The target is a flavin reductase like domain-containing protein.

Target sequence: MGLFPTGVSIVTVGSGSSTFGVTVNAVTAISLEPMLVLISIANTGRIRPRIEAAGMFGLSVLTDRQLDLCLTFARSDRPEGVAAARMLGAVGAASGTVLVKNALMAMECRVHDRMTGGDHVLFLGEVVAIHNGDSDAKPLVFYRGQFTHIGPPI

Starting minibinder sequence: SKKKKAEAAALMNFDGKLYAVEMELEEGAPAYARVQELANPKVTAEFLLADDKLYRVENGKPVEIDEETKKQYGGLLEHLALVMKMLMKALAN

Predicted starting complex, target first:
Amino acid sequence: MGLFPTGVSIVTVGSGSSTFGVTVNAVTAISLEPMLVLISIANTGRIRPRIEAAGMFGLSVLTDRQLDLCLTFARSDRPEGVAAARMLGAVGAASGTVLVKNALMAMECRVHDRMTGGDHVLFLGEVVAIHNGDSDAKPLVFYRGQFTHIGPPI
Amino acid sequence: SKKKKAEAAALMNFDGKLYAVEMELEEGAPAYARVQELANPKVTAEFLLADDKLYRVENGKPVEIDEETKKQYGGLLEHLALVMKMLMKALAN
């Protein structure tokens, strides 16, 4: 299972005063060259038109120590702009897109394609840079209405 | 000439359950997916996407998705089909 991002992530766009971020839960990784990732964004999400305009997005897979970031960026009144950039804490050198500092894995992605399904838009992104976090970190996972981490099955 | 192949994997959350989804994609063939509930690995199902329609696989053969399967997986099926369609499109390019 080394190819798939697990658990909760933050999707980001922009930097500085143009920073937006949102917590997402549905991410798919694809074993192609170049590597692709698929994210799902609500049709009404304010970040959707910004991703479309930028043609780029960041994807930061959170650790089980980053629940506060997850909850903050899941809210409708989540921070934007410089305040959001400060909380997220990093910027990708390849794209200039804000990323989550100390994420399990952070990726800079170029929008490759999009598709509307139900009340969401799927963005297919080509991974142009990868930033790995600590090898000992564990993913943040949302399961049975609560947050935890993935452990070995019994 | 050459047929492109790819694998894909996801974790999908539906109805408070976390599913591991493994997909096998081959140009010119139906896309295949195996879905397994992580907390209860005996809960598993296989699906094929052929001609933009999703089928369940039973005893190695595609069958129409029945009402029990729709109840059990619900909106996960729509999401899975959309993901598989998008990935097959990407594979063809």

All structures and binding outcomes described here come from computation, not from experiment.

## Mutant 1: A6N/A10V/A39F/L82R

This mutant ranks lower than the starting design, which remains the running best. In the starting binder, Ala6 and Ala10 on the first strand rest against the target's Leu32 and Thr28, and loop residue Ala39 meets its Tyr143. Binder Leu82, on the second helix, lies against target Met115, Gly117 and Leu122. The mutant cannot be placed reliably on the target. A charged arginine may suit that nonpolar patch poorly, but any of the four mutations could contribute.

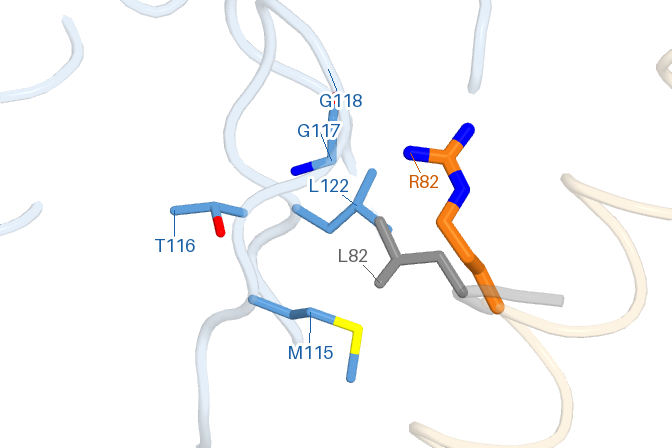
L82R, with the old side chain in gray, the new one in orange, and target residues including Met115, Gly117 and Leu122 in blue. Dashes in these pictures mark polar contacts in a single prediction; a bond that most other predictions lack is treated as absent in the text.

## Mutant 2: V83R

V83R, on the binder's second helix, leaves the ranking about the same and is not kept. Valine touches the target's Leu38. The longer arginine preserves that contact, reaches target Ala26, and hydrogen bonds to the Ala26 backbone and to Thr28. Binder Leu87 also picks up target Leu38. The extra contacts bring no clear gain, perhaps because ordering a flexible, charged side chain and stripping away its water offsets them.

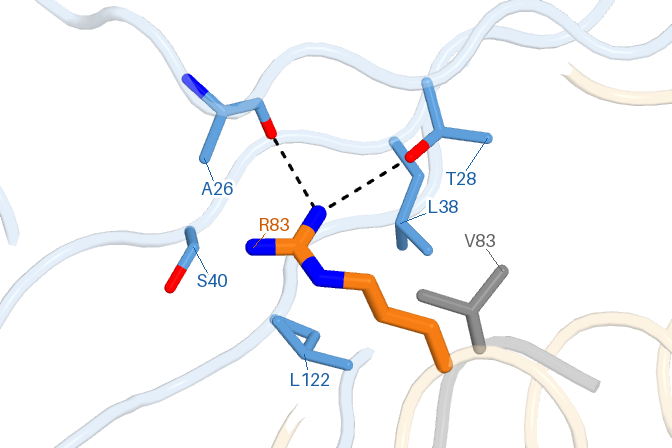
V83R beside target Ala26, Thr28 and Leu38.

## Mutant 3: E22P

With E22P, the design is predicted to bind more weakly, so glutamate stays. Binder Glu22, on the second strand, only grazes the target's Met1, yet the mutant has no dependable docked position. The likely cause lies within the binder: proline lacks an amide hydrogen and restricts the backbone, so it can distort a β-sheet.

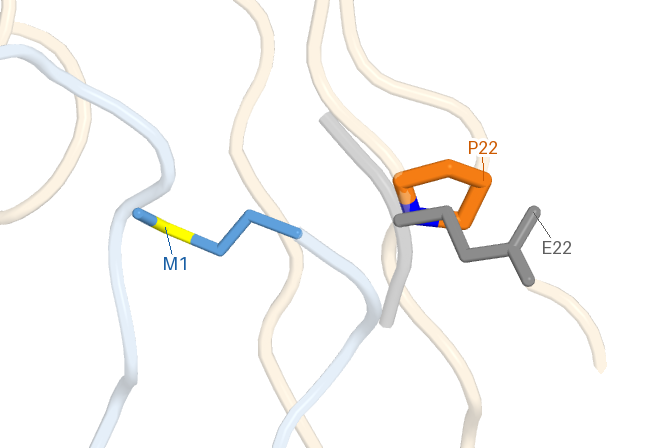
E22P near target Met1.

## Mutant 4: L11W/D52N/M88K/K89R

This combination is predicted to bind more tightly and becomes the running best, carrying all four mutations forward. On the binder's first strand, Leu11 touches only target Thr6. Tryptophan spreads its broad ring across target Thr6, Gly7 and Val141 and adds a hydrogen bond to Thr6. On the second helix, Arg89 keeps the salt bridge that lysine makes with target Asp113 and also hydrogen bonds to the backbone of target Arg114, as suits a group with several donors.

Binder positions 52 and 88 have no lasting contact with the target before or after. Trp11 and Arg89 are therefore the likelier contributors, though neither is tested alone.

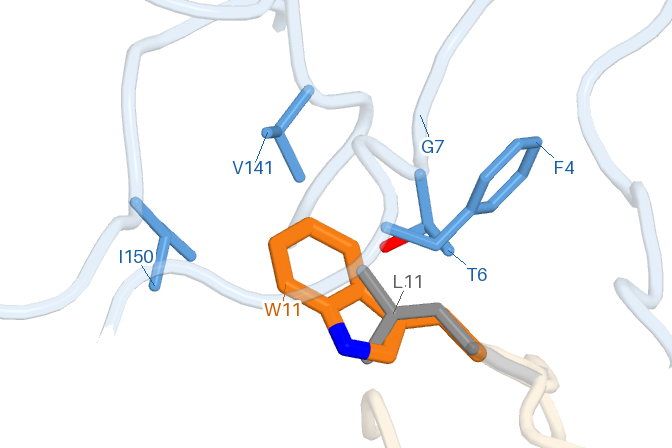
L11W among target residues including Thr6, Gly7 and Val141.

## Mutant 5: M86L

M86L ranks level with the running best and is not adopted. From the second helix, binder Met86 lies against the target's Leu38, Asp113, Arg114, Met115, Leu122 and Leu124. Leucine retains all of these except Arg114, while binder Lys85 gains a contact with target Met115. This largely hydrophobic site seems to accept either of these similarly sized nonpolar side chains.

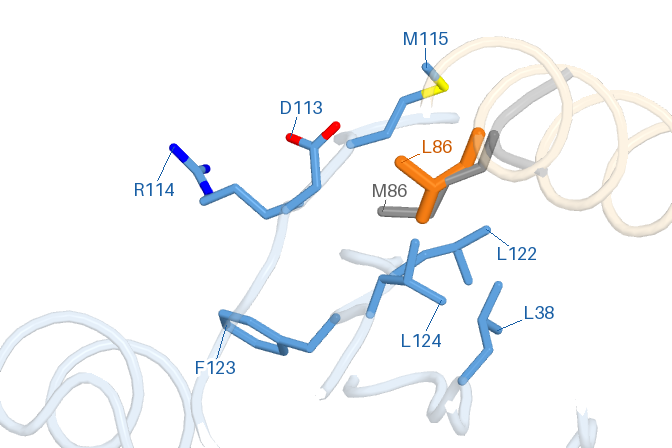
M86L with target residues including Leu38, Met115, Leu122 and Leu124.

## Mutant 6: M86R

By the model, M86R is far less likely to bind, and Met86 is retained. Where methionine settles among the target's Leu38, Met115, Leu122 and Leu124, arginine yields no trustworthy complex. Since leucine is tolerated here, the probable problem is burying a longer, charged side chain among hydrophobic ones. The nearby target Asp113 apparently cannot compensate.

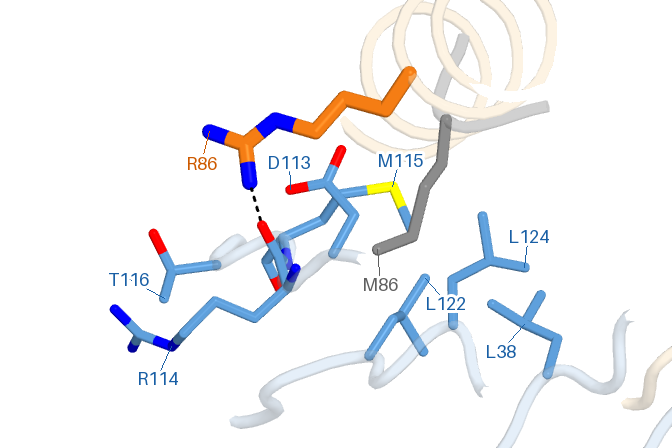
M86R with target residues including Leu38, Asp113, Met115 and Leu122.

## Mutant 7: L18I

Predicted binding is essentially unchanged by L18I, so the running best stands. At this position on the binder's second strand, leucine and isoleucine both lean on the target's Tyr143. Moving the branch point of an aliphatic side chain appears to offer that ring nothing new.

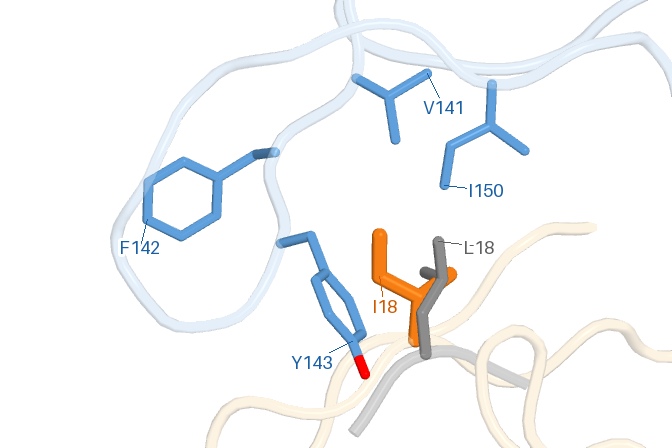
L18I beside target Val141, Phe142 and Tyr143.

## Mutant 8: A8I/A9N/G16Q/R89H

These mutations rank far lower and are discarded. In the running best, Ala8 touches target Ile30, Ala9 pairs its backbone with target Ala29, and loop residue Gly16 brushes target Arg144. Binder Arg89 holds the target's Asp113 and Arg114. The mutant's placement is too uncertain to read contacts from. Larger side chains may crowd the paired strands, and the shorter, mostly neutral histidine would probably lose the salt bridge, but these effects cannot be separated.

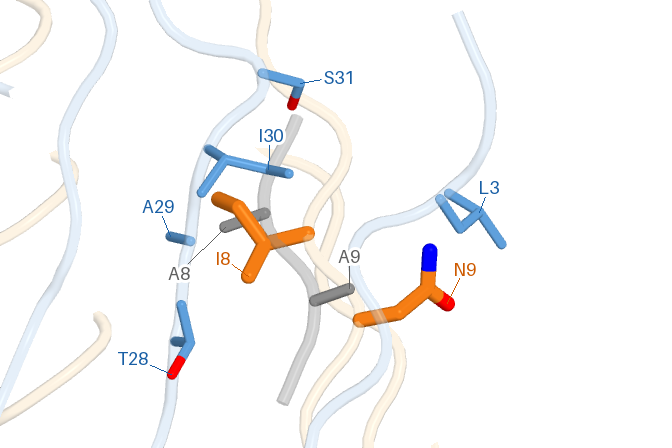
A8I and A9N opposite target Thr28, Ala29, Ile30 and Ser31.

## Mutant 9: A6Q/E7N/N13R/L82A

Weaker binding is predicted for this set, and none of it is kept. On the binder's first strand, Ala6 meets target Leu32, Glu7 hydrogen bonds through its backbone to target Ser31, and Asn13 lightly touches target Phe142. On the helix, Leu82 covers target Gly117 and Leu122. No reliable arrangement emerges for the mutant. Alanine may be too short to cover that patch, although the three strand mutations could matter as well.

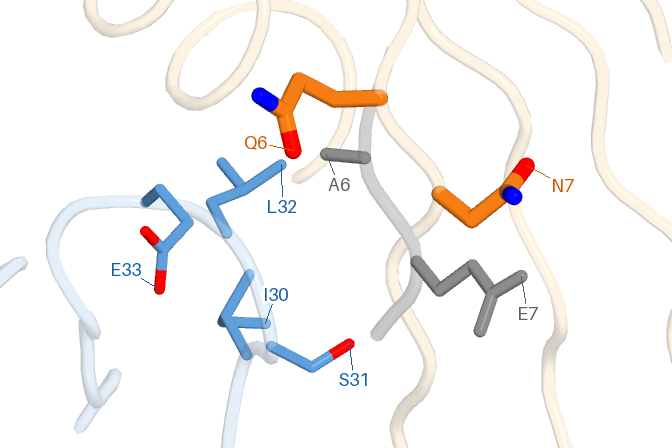
A6Q and E7N along target Ile30, Ser31, Leu32 and Glu33.

## Mutant 10: L82F

L82F alone is predicted to bind far more weakly, so leucine stays. Binder Leu82 fits against the target's Gly117 and Leu122, whereas the phenylalanine mutant finds no convincing fit. Glycine has no side chain, so the binder here approaches the target's backbone, which may leave little room for a rigid ring. Hydrophobicity alone does not seem to be enough at this position.

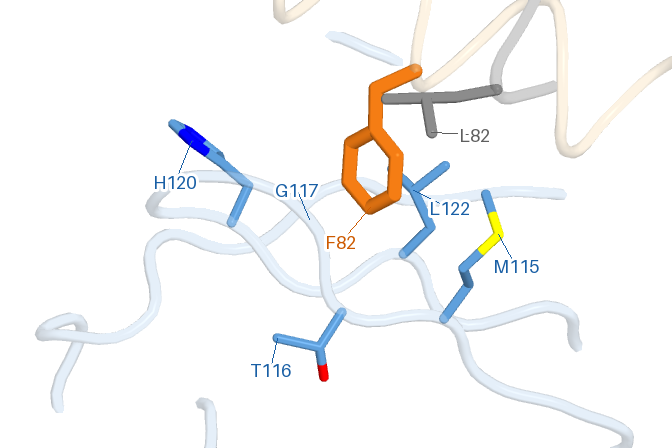
L82F facing target residues including Met115, Gly117 and Leu122.

## Mutant 11: A9I/V83L/M86Y/R89N

The model rates this mutant much less likely to bind, and it is set aside. In the running best, Ala9 pairs with target Ala29, Val83 and Met86 share target Leu38, and Arg89 forms the salt bridge to target Asp113. The new contacts cannot be assigned with confidence. Tyrosine may fit Met86's hydrophobic site poorly, and neutral asparagine cannot form a salt bridge, but no single cause is isolated.

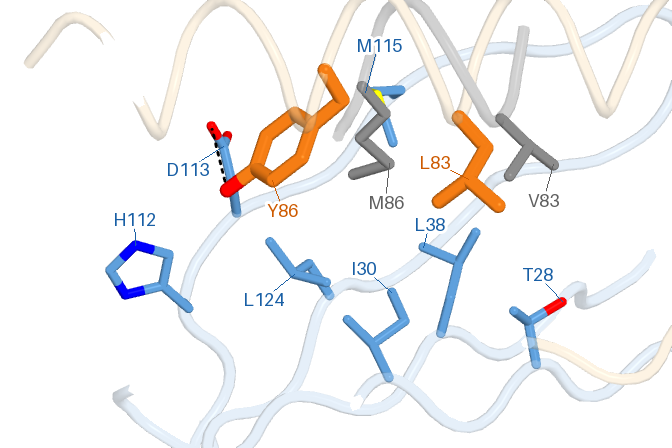
V83L and M86Y with target residues including Ile30, Leu38, Met115 and Leu124.

## Mutant 12: W11L/N13A/M23F/Q72E

This mutant roughly ties with the running best and is not carried forward. Restoring binder Leu11 keeps a contact with target Thr6 but loses the hydrogen bond and the reach to Gly7 and Val141. Meanwhile, Phe23 on the second strand presses against target Thr28, which methionine only skims, and binder Leu18 gains target Val141. Binder Ala13 remains marginal, near target Asn25 and Phe142, and position 72 on the first helix makes no steady contact. Either the gains offset the loss of tryptophan, or Trp11 matters less than its contacts suggest.

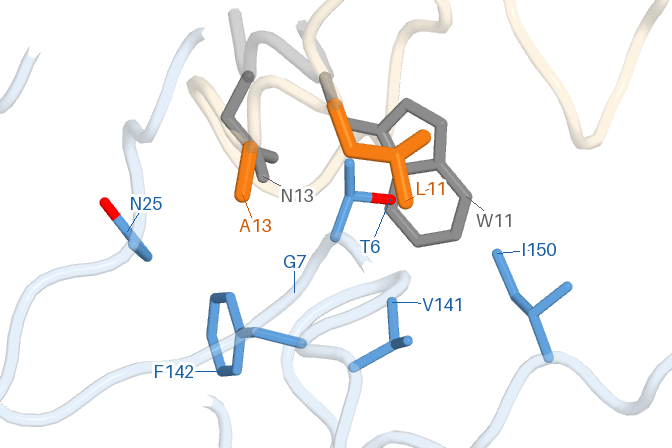
W11L and N13A with target residues including Thr6, Asn25, Val141 and Phe142.

## Mutant 13: A8G

A8G makes little difference to the ranking, and alanine is retained. Without its methyl group, this first-strand residue goes from resting on target Ile30 to faintly touching Ala29 and Ile30. Elsewhere, binder Trp11 gains a contact with target Ile150. The methyl group appears dispensable.

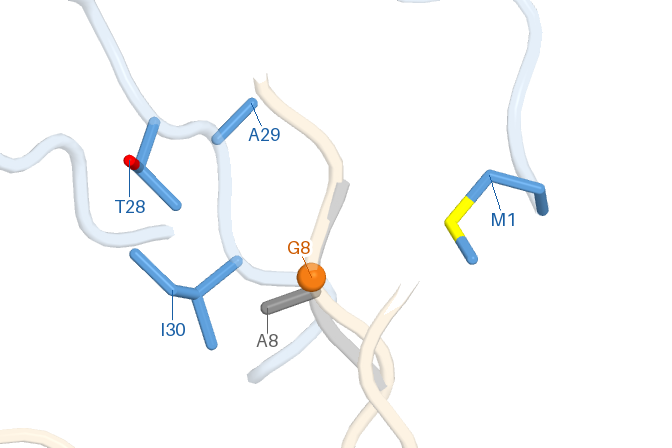
A8G next to target Ala29 and Ile30.

## Mutant 14: E7Y/A9W/H79L/M86Y

Far weaker binding is predicted here, leaving the running best in place. Before mutation, binder Glu7 and Ala9 make backbone hydrogen bonds with target Ser31 and Ala29. On the second helix, His79 just reaches target Ser40 and Leu122, and Met86 occupies its hydrophobic site. The model cannot settle on a position for the mutant, possibly because three new aromatic side chains crowd the interface. M86Y again accompanies a large drop, which is suggestive, but it again comes with other mutations.

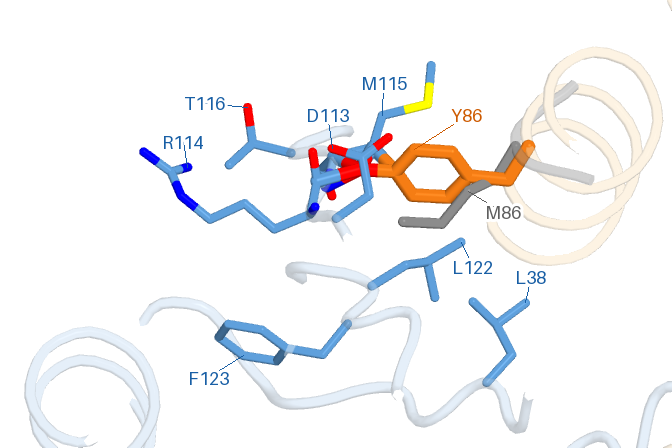
M86Y with target residues including Leu38, Asp113, Met115 and Leu122.

## Mutant 15: A10D

A10D ranks lower and is dropped. On the binder's first strand, Ala10 sits against target Thr28, and aspartate keeps that contact while adding a hydrogen bond to it. The contacts alone do not explain the decline. One possibility is that partly burying a carboxylate costs more than the hydrogen bond returns.

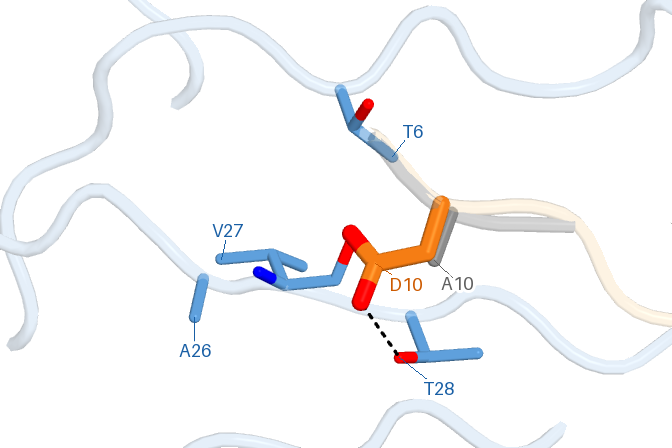
A10D beside target Ala26, Val27 and Thr28.

## Mutant 16: E7A

By the model, E7A is about as likely to bind as the running best, which it does not replace. Binder residue 7 hydrogen bonds to target Ser31 through its backbone, and alanine does so just as glutamate does. Binder Trp11 also gains target Ile150. The glutamate side chain thus seems to contribute little.

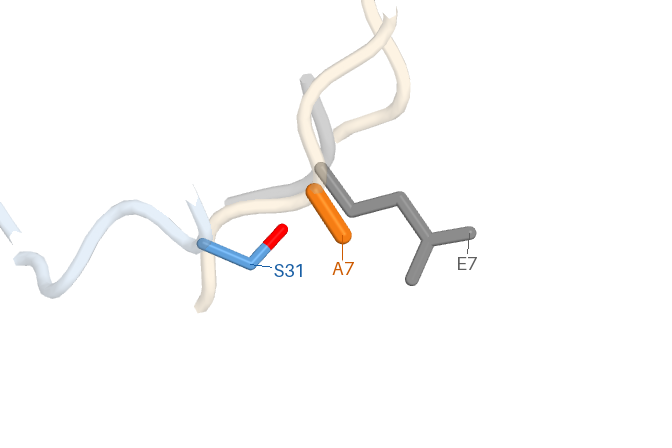
E7A opposite target Ser31.

## Mutant 17: L18H

L18H is predicted to bind far more tightly and becomes the running best. Binder Leu18 contacts only target Tyr143, whereas histidine lies against both Phe142 and Tyr143. The surroundings shift too: binder Trp11 trades its packing against target Val141 for Val8, Asn25 and Ala26, and binder Ala39 leaves target Tyr143.

As a single mutation, L18H earns the credit. A flat, polar ring may suit this aromatic loop better than leucine or isoleucine does, and part of the benefit may come from reseating Trp11.

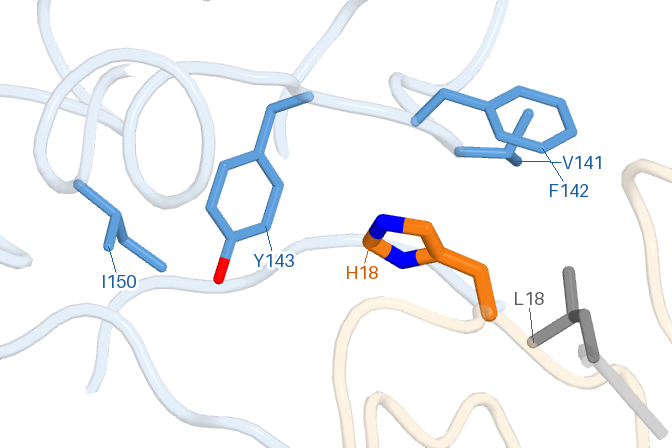
L18H beside target Val141, Phe142 and Tyr143.

## Mutant 18: E7Q

The ranking holds about steady with E7Q, so Glu7 stays. Glutamine preserves the binder's backbone hydrogen bonds to target Ser31 and adds a contact with target Met1, to no clear benefit. As with alanine, the backbone appears to do the work.

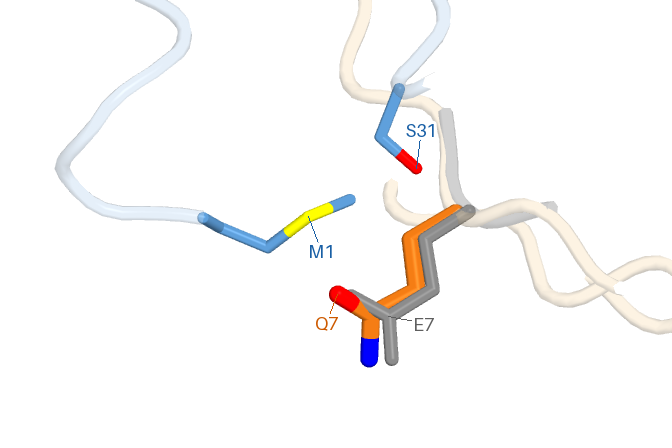
E7Q with target Met1 and Ser31.

## The overall best and what the target favors

The overall best is mutant 17, which carries L11W/L18H/D52N/M88K/K89R. It ranks far higher than the starting design, and its interface is predicted with confidence.

Final sequence: SKKKKAEAAAWMNFDGKHYAVEMELEEGAPAYARVQELANPKVTAEFLLADNKLYRVENGKPVEIDEETKKQYGGLLEHLALVMKMLKRALAN

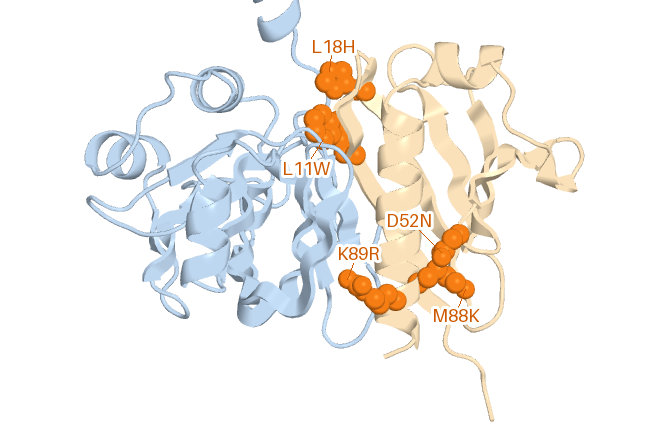
The whole final complex, with the target in pale blue, the binder in pale orange, and side chains that differ from the start as orange spheres.

The predictions favor a binder that pairs a strand with the target. In the final model, binder residues 7, 9, 11 and 13 make backbone hydrogen bonds with target Ser31, Ala29, Val27 and Asn25. Alanine serves at binder positions 6, 8, 9 and 10, with glycine also tolerated at 8, and position 7 accepts glutamate, alanine or glutamine.

Beside that strand, histidine at binder position 18, against target Phe142 and Tyr143, gives the clearest predicted gain. Trp11 contacts the target broadly, from Thr6 to Val8, from Asn25 to Val27 and at Tyr143, though its own contribution is never isolated.

On the second helix, the predictions favor medium-sized nonpolar side chains facing the target's patch around Leu38, Met115 and Leu122: leucine at 82, and methionine or leucine at 86. A positive residue at 89 supplies the salt bridge to target Asp113.

The single changes to avoid, by the model, are phenylalanine at 82, arginine at 86, aspartate at 10 and proline at 22. Combinations that enlarge the first strand's alanines or put tyrosine at 86 also rank lower, and an added hydrogen bond does not by itself ensure tighter predicted binding.